# Substitutions in a minibinder against erythropoietin

The target is erythropoietin from Clupeocephala.

Target sequence: MLQKTGRGLLALLLIVLEWTRPGLPTPLRPICDLRVLDHFIKEARDAEVAMKSCREGCSLSDSVTVPQTTVDFDVWEKKNALEQAQEVQSGLWLLQQALSLLRTSVTNTAMHSHIDNSIRNLLSINAVLRSLNIQEYTPPASTAGLEGTWRVSSATDLLQVHVNFLRGKVRLLLLDAQACQQDVS

Starting binder sequence: SDEEFEKIAKYGEELYGPELTEEEREELKRITEEKNPKELVEFYKRLAKRLPGDENIKFLVEKAEEYVEKQ

This is the structural model for those sequences.
Amino acid sequence: MLQKTGRGLLALLLIVLEWTRPGLPTPLRPICDLRVLDHFIKEARDAEVAMKSCREGCSLSDSVTVPQTTVDFDVWEKKNALEQAQEVQSGLWLLQQALSLLRTSVTNTAMHSHIDNSIRNLLSINAVLRSLNIQEYTPPASTAGLEGTWRVSSATDLLQVHVNFLRGKVRLLLLDAQACQQDVS
Amino acid sequence: SDEEFEKIAKYGEELYGPELTEEEREELKRITEEKNPKELVEFYKRLAKRLPGDENIKFLVEKAEEYVEKQ
Repeated sequence: MLQKTGRGLLALLLIVLEWTRPGLPTPLRPICDLRVLDHFIKEARDAEVAMKSCREGCSLSDSVTVPQTTVDFDVWEKKNALEQAQEVQSGLWLLQQALSLLRTSVTNTAMHSHIDNSIRNLLSINAVLRSLNIQEYTPPASTAGLEGTWRVSSATDLLQVHVNFLRGKVRLLLLDAQACQQDVS
Repeated sequence: SDEEFEKIAKYGEELYGPELTEEEREELKRITEEKNPKELVEFYKRLAKRLPGDENIKFLVEKAEEYVEKQ
């Protein structure tokens, strides 16, 4: 059965990325190769750079709740795989809400493709997480009062948080030995 | 301890490997193999200048500096 939402293309890209990484002794399964995520990180940074240059029509209409992005690796390592996945999924959901507000707030059409790409990329990351049999995250009723979150009110700050979250917690979750060593099942 | 140094270097590689130029990748590899914590501090400081606003590189600078001070 053909995959329809791009999950098959993502899996193929992960296979290629695994094969091309220098220094690995043997090819690992494709899910350990994160060149697709690295591409998403690059696109997030391109959006941040473009936003910094935007002179008009690039305001965020309201402050938004965003996840903490710093990875204290001593604390991170003590979390089990479920706790790490829930933290990442919660952060992805917050960023999806925030970027959706940004998309409706921004009138500068040059920025629309950047924001649309970023939203699409978050959906693709969620699809990867679901394909790895990580339990589906049930989002809260609202973003208010969520533990381990904070607020930003500028579009540039939001996009910087987005970059930092992808490079940090998302990347580490997908690189984690358990995620890298899990069977396709 | 040597394990703490290895961890600080490992997380730097894992978080920033794709962002490194070829020259930077070779430099981090050398610093890690030589287990030179002062050079690791300076490497992360240079990377932080190139990645302004990156919270995790700032954290790695702090951890590397703490390691050097404990030695």

All structures and changes in binding described here are predicted, not measured.

## Round 1: E19A

Is the binder's E19A variant predicted to hold the target more tightly than the reference (the best design so far, here the starting binder)?

Prediction: No, binding is essentially unchanged. E19, in the binder's first helix, forms a salt bridge with target R167, whereas alanine makes no steady contact. The bridge appears dispensable, perhaps because binder D54 also pairs with R167. The reference keeps E19.

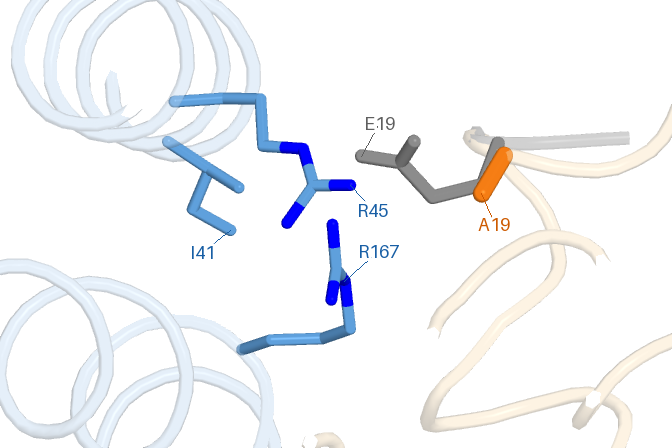
E19A near target I41, R45 and R167, with the old side chain in gray, the new one in orange and target residues in blue. Here and below, any dashes link polar atoms that lie close in one sampled model; only those that persist from model to model count as bonds in the text.

## Round 2: L15R

Does L15R render the binder less effective at binding in the model?

Prediction: Yes, far less effective. L15, in helix 1, rests against target G168 and L172, and arginine keeps only the L172 contact. Binder Y11 also stops packing against target E77, as does binder N56 against target T70. Glycine has no side chain, so it leaves room for a close nonpolar partner, a role that probably suits a long, charged residue poorly. L15 stays.

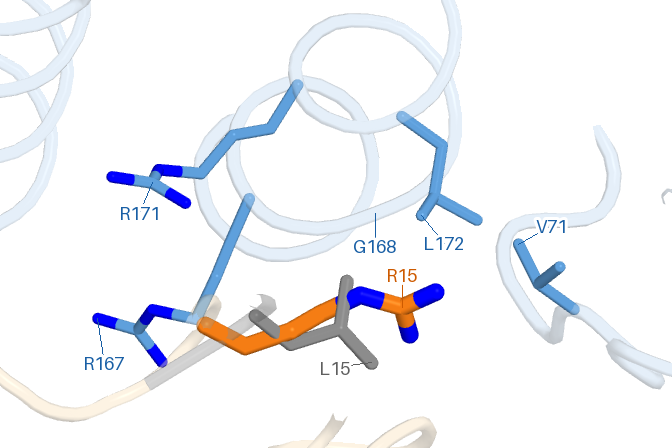
L15R with target V71, R167, G168, R171 and L172.

## Round 3: L15N and Y16L

In what direction, if any, would L15N with Y16L move predicted binding?

Prediction: Downward. N15 trades the packing against target G168 and L172 for hydrogen bonds to target R167, while L16 only grazes the R167 that tyrosine lay against. Binder Y11 loses its hold on target E77 and picks up V71, and binder G53 shifts its backbone hydrogen bond from target N164 to Q160. The new polar contacts seem not to repay the lost packing, though the two substitutions cannot be judged separately. Neither is kept.

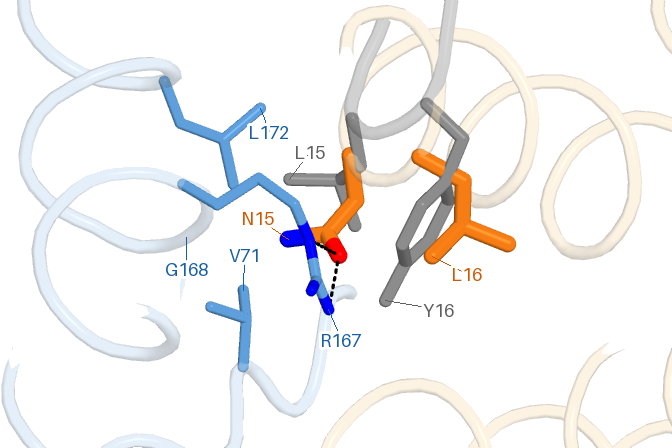
L15N and Y16L with target V71, R167, G168 and L172.

## Round 4: E14R

Might E14R be expected to make this a weaker binder?

Prediction: Not weaker; stronger, in fact. In helix 1, both residues make a backbone hydrogen bond to target R171 and touch target L175. Arginine adds packing against target L172 and a salt bridge with target D176, and binder K10 now pairs with target E77. Arginine plausibly suits this site because its long stem can lie along the leucines while its positive tip reaches the aspartate. E14R enters the reference.

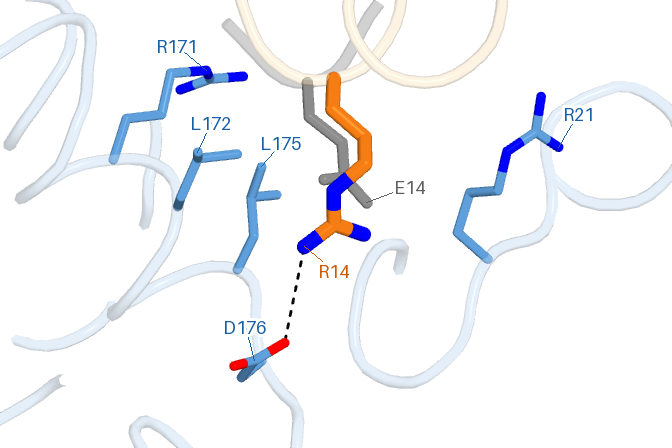
E14R with target R21, R171, L172, L175 and D176.

## Round 5: R25V

Does computed binding rise after R25V?

Prediction: Yes, it rises. Position 25 lies in the binder's second helix, where neither arginine nor valine has a steady contact with the target, so the contacts do not explain the gain. R25V is carried forward.

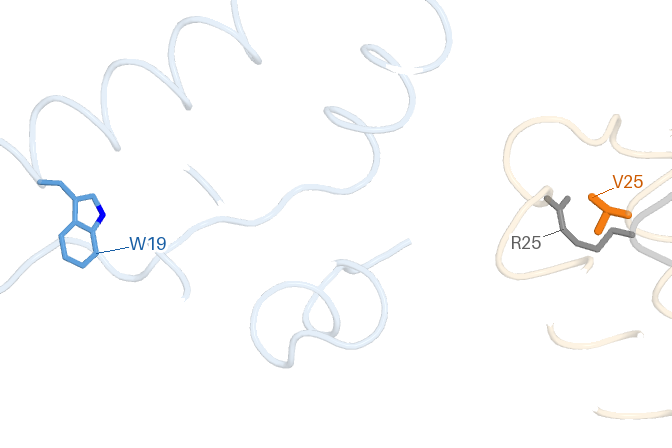
R25V with target W19.

## Round 6: R50K and N56S

Do R50K and N56S together leave the target bound more firmly in the model than the reference does?

Prediction: Yes, more firmly. Position 50, in helix 3, is out of contact with the target before and after. In helix 4, N56 hydrogen-bonds to the backbone of target T69 and V71 and packs against T70 and V71; serine retains just the bond to V71. Meanwhile binder I8, L15 and E55 gain packing against target F73, V71 and T70, respectively. A smaller residue at 56 may let its surroundings settle closer, but neither substitution is tested alone. Both join the reference.

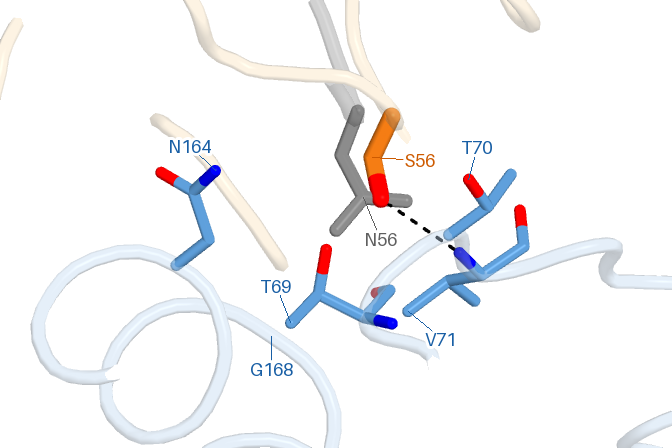
N56S with target T69, T70, V71, N164 and G168.

## Round 7: E62Q

Is the E62Q variant predicted to bind more tightly than the reference?

Prediction: No, binding is essentially unchanged. The substitution removes a negative charge from helix 4, but neither residue engages the target, which is consistent with the lack of effect. E62 remains.

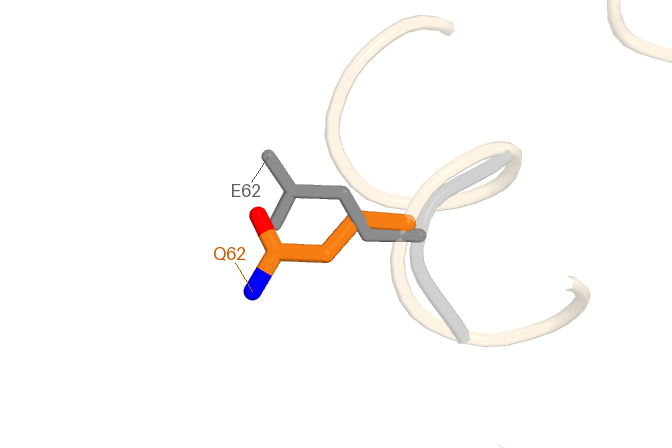
E62Q, with no target residue close enough to be drawn.

## Round 8: V25R

Does V25R make the binder less effective in the model?

Prediction: No, about equally effective. Again, neither residue at this helix 2 position makes steady contact with the target. Undoing the round 5 substitution has no clear cost, so valine's earlier advantage is uncertain or depends on the rest of the sequence. The reference keeps V25.

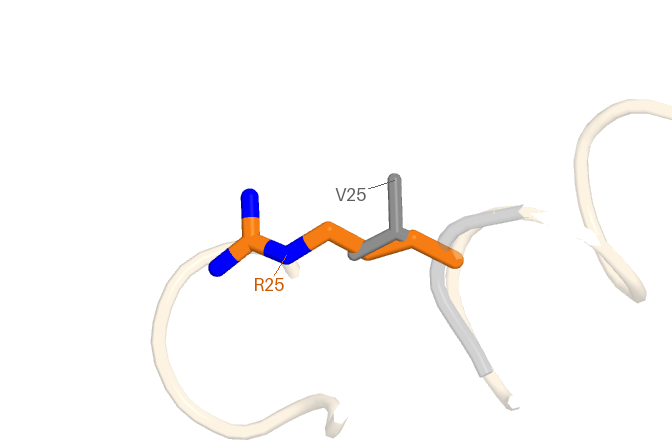
V25R, with no target residue close enough to be drawn.

## Round 9: G53R and F59M

Which way, if at all, would G53R with F59M move computed binding?

Prediction: Sharply downward. G53, in a binder loop, makes a backbone hydrogen bond to target N164; arginine gives this up for a salt bridge with target D157. In helix 4, F59 covers target T70, D72 and F73, but methionine misses F73. New salt bridges from binder E19 to target R45 and from binder K63 to target D72 do not compensate. The loop may need glycine's flexibility, F73 may need its aromatic partner, or both. The pair is discarded.

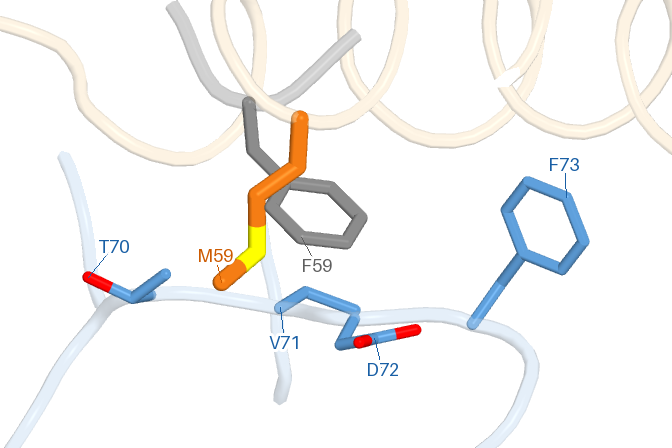
F59M with target T70, V71, D72 and F73.

## Round 10: R14E

Would R14E be expected to weaken the binder's hold on the target?

Prediction: Yes, it makes a much weaker binder. Glutamate preserves the backbone hydrogen bond to target R171 and the contact with L175, but loses the L172 packing and the salt bridge with D176. This mirrors round 4 and supports the inference that arginine's reach and positive charge matter here. R14 stays.

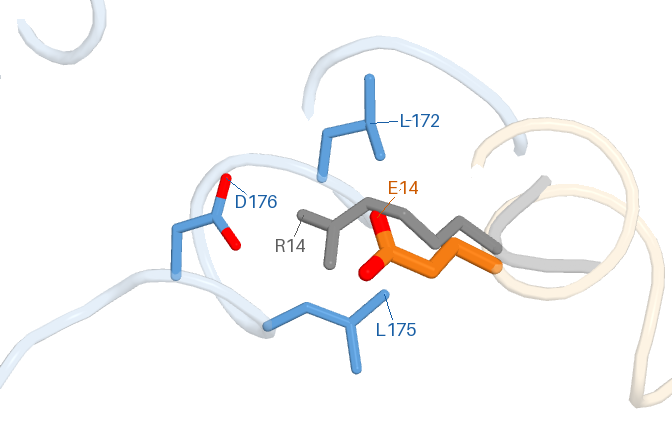
R14E with target L172, L175 and D176.

## Round 11: E19K

Does predicted binding rise after E19K?

Prediction: No, it falls steeply. The salt bridge with target R167 gives way to a positive lysine close to that positive arginine. Since alanine is tolerated in round 1, repulsion is a likelier cause than the missing bridge. The reference retains E19.

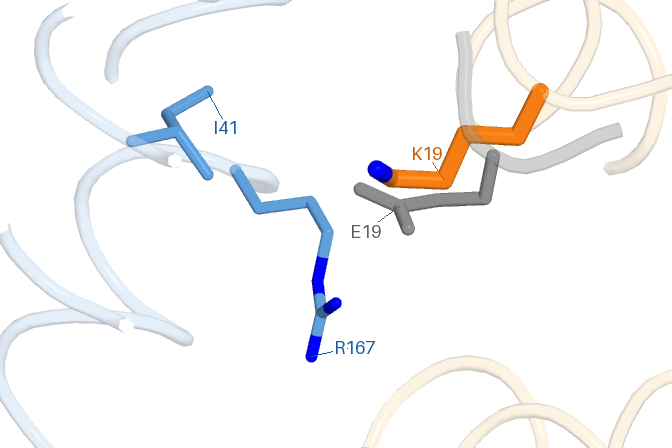
E19K with target I41 and R167.

## Round 12: Y11H and L60I

Do Y11H and L60I leave the target more firmly bound in the model?

Prediction: No, far less firmly. Y11, in helix 1, spans target F73, E77 and L172 and hydrogen-bonds to E77. The smaller histidine touches only V71 and F73. In helix 4, L60 leans on target F73, a contact that isoleucine fails to hold. Binder K7 and L15 also lose packing against target E77 and V71, respectively. Both substitutions thin the contacts around F73, and either could account for the drop. Neither is adopted.

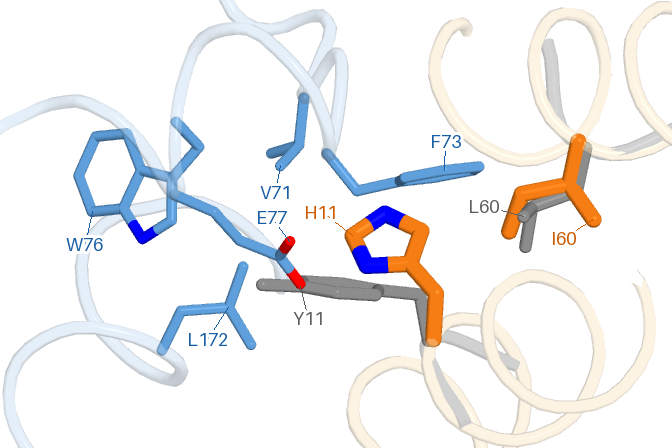
Y11H and L60I with target V71, F73, W76, E77 and L172.

## Round 13: L15V

Is the L15V variant computed to bind more tightly than the reference?

Prediction: No, binding is much weaker. In this reference, L15 bridges target V71, G168 and L172. Valine keeps the last two and gains R167, but no longer reaches V71. Taken with the arginine and asparagine variants, this suggests that the site needs leucine's length and shape as well as its nonpolar character. L15 is retained.

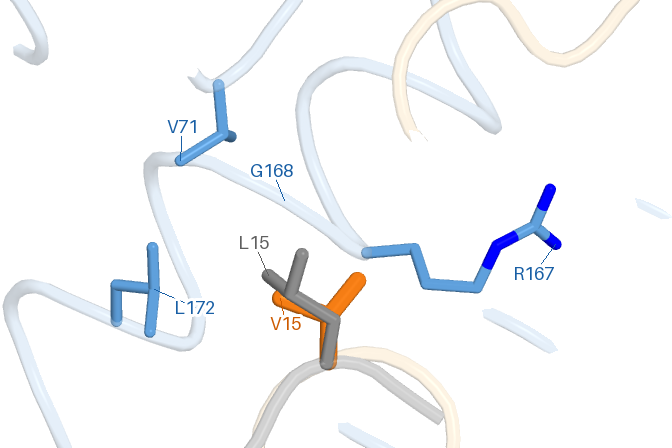
L15V with target V71, R167, G168 and L172.

## Round 14: L60F

Is L60F expected to render the binder less effective?

Prediction: Yes, less effective. Phenylalanine still meets target F73, as leucine does, but binder E55 and F59 both lose their packing against target T70. The larger ring may nudge helix 4 away from that target loop. With isoleucine losing F73 in round 12, leucine appears the best fit of the three, and it stays.

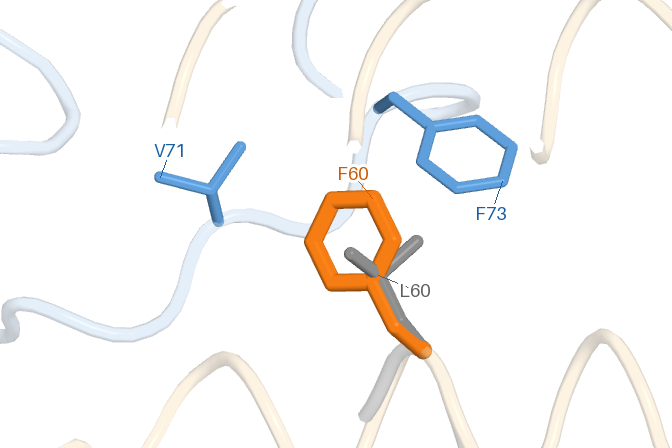
L60F with target V71 and F73.

## Round 15: G17M and I57L

In what direction, if any, would G17M with I57L shift predicted binding?

Prediction: Upward. Neither position 17 in helix 1 nor position 57 in helix 4 holds a contact with the target, before or after. The one addition is that binder L51, in a loop, now packs against target R167. Methionine and leucine favor helices more than glycine and isoleucine do, so an indirect effect on the binder's shape is plausible, though neither substitution can be credited alone. Both are carried forward.

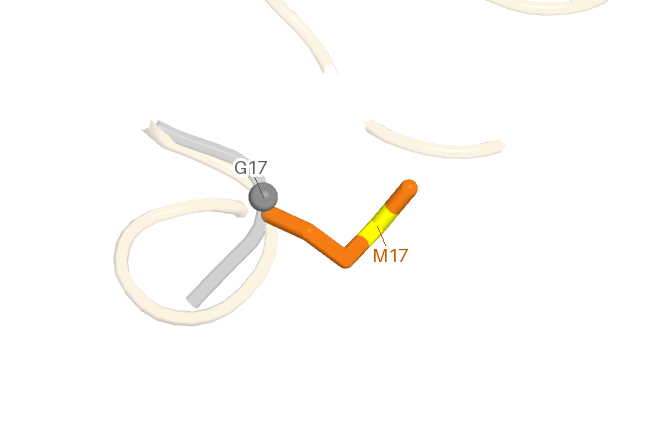
G17M, with no target residue close enough to be drawn.

## The final design

The best design overall is the one from round 15, carrying E14R, G17M, R25V, R50K, N56S and I57L. It is predicted to bind far better than the starting binder, and its interface is modelled with confidence.

Final binder sequence: SDEEFEKIAKYGERLYMPELTEEEVEELKRITEEKNPKELVEFYKRLAKKLPGDESLKFLVEKAEEYVEKQ

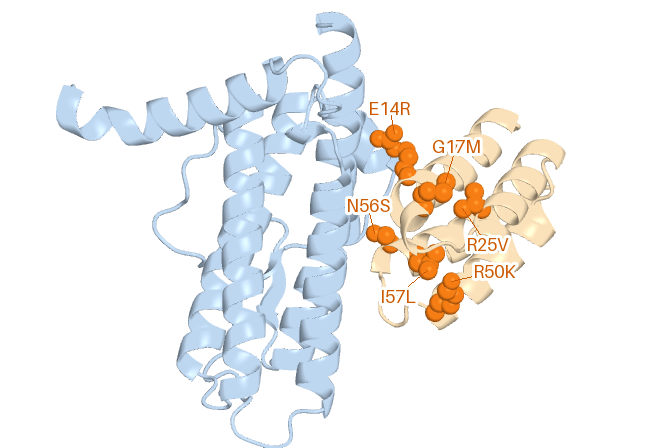
The whole final complex, with the target in pale blue, the binder in pale orange and the side chains that differ from the start as orange spheres.

## What this target wants from a binder

The predictions favor close nonpolar and aromatic packing around target V71, F73, G168 and L172. Binder L15 bridges V71, G168 and L172, while binder I8, Y11, F59 and L60 surround F73. Leucine fares best at both 15 and 60. Tyrosine at 11 and phenylalanine at 59 also seem worth keeping, though each is replaced only alongside another substitution.

Around this patch, the predictions favor complementary charges. The clearest case is arginine at binder position 14, which lies along target L172 and L175 and pairs with D176. Binder K7, K10 and K63 meet the acidic D74 and E77 of the target, while binder E19 and D54 meet its R167. Position 19 tolerates either glutamate or alanine.

Backbone hydrogen bonds complete the modelled interface, from binder G53 to target N164 and from binder S56 to target T69 and V71. Small residues appear to suit both places, though that evidence comes from paired substitutions.

The predictions argue against a positive charge at 19, glutamate at 14, a charged, polar or shorter residue at 15, and a bulky ring at 60. They also suggest that new salt bridges or hydrogen bonds are a poor exchange for established packing. Substitutions away from the interface sometimes help, but offer less certain guidance.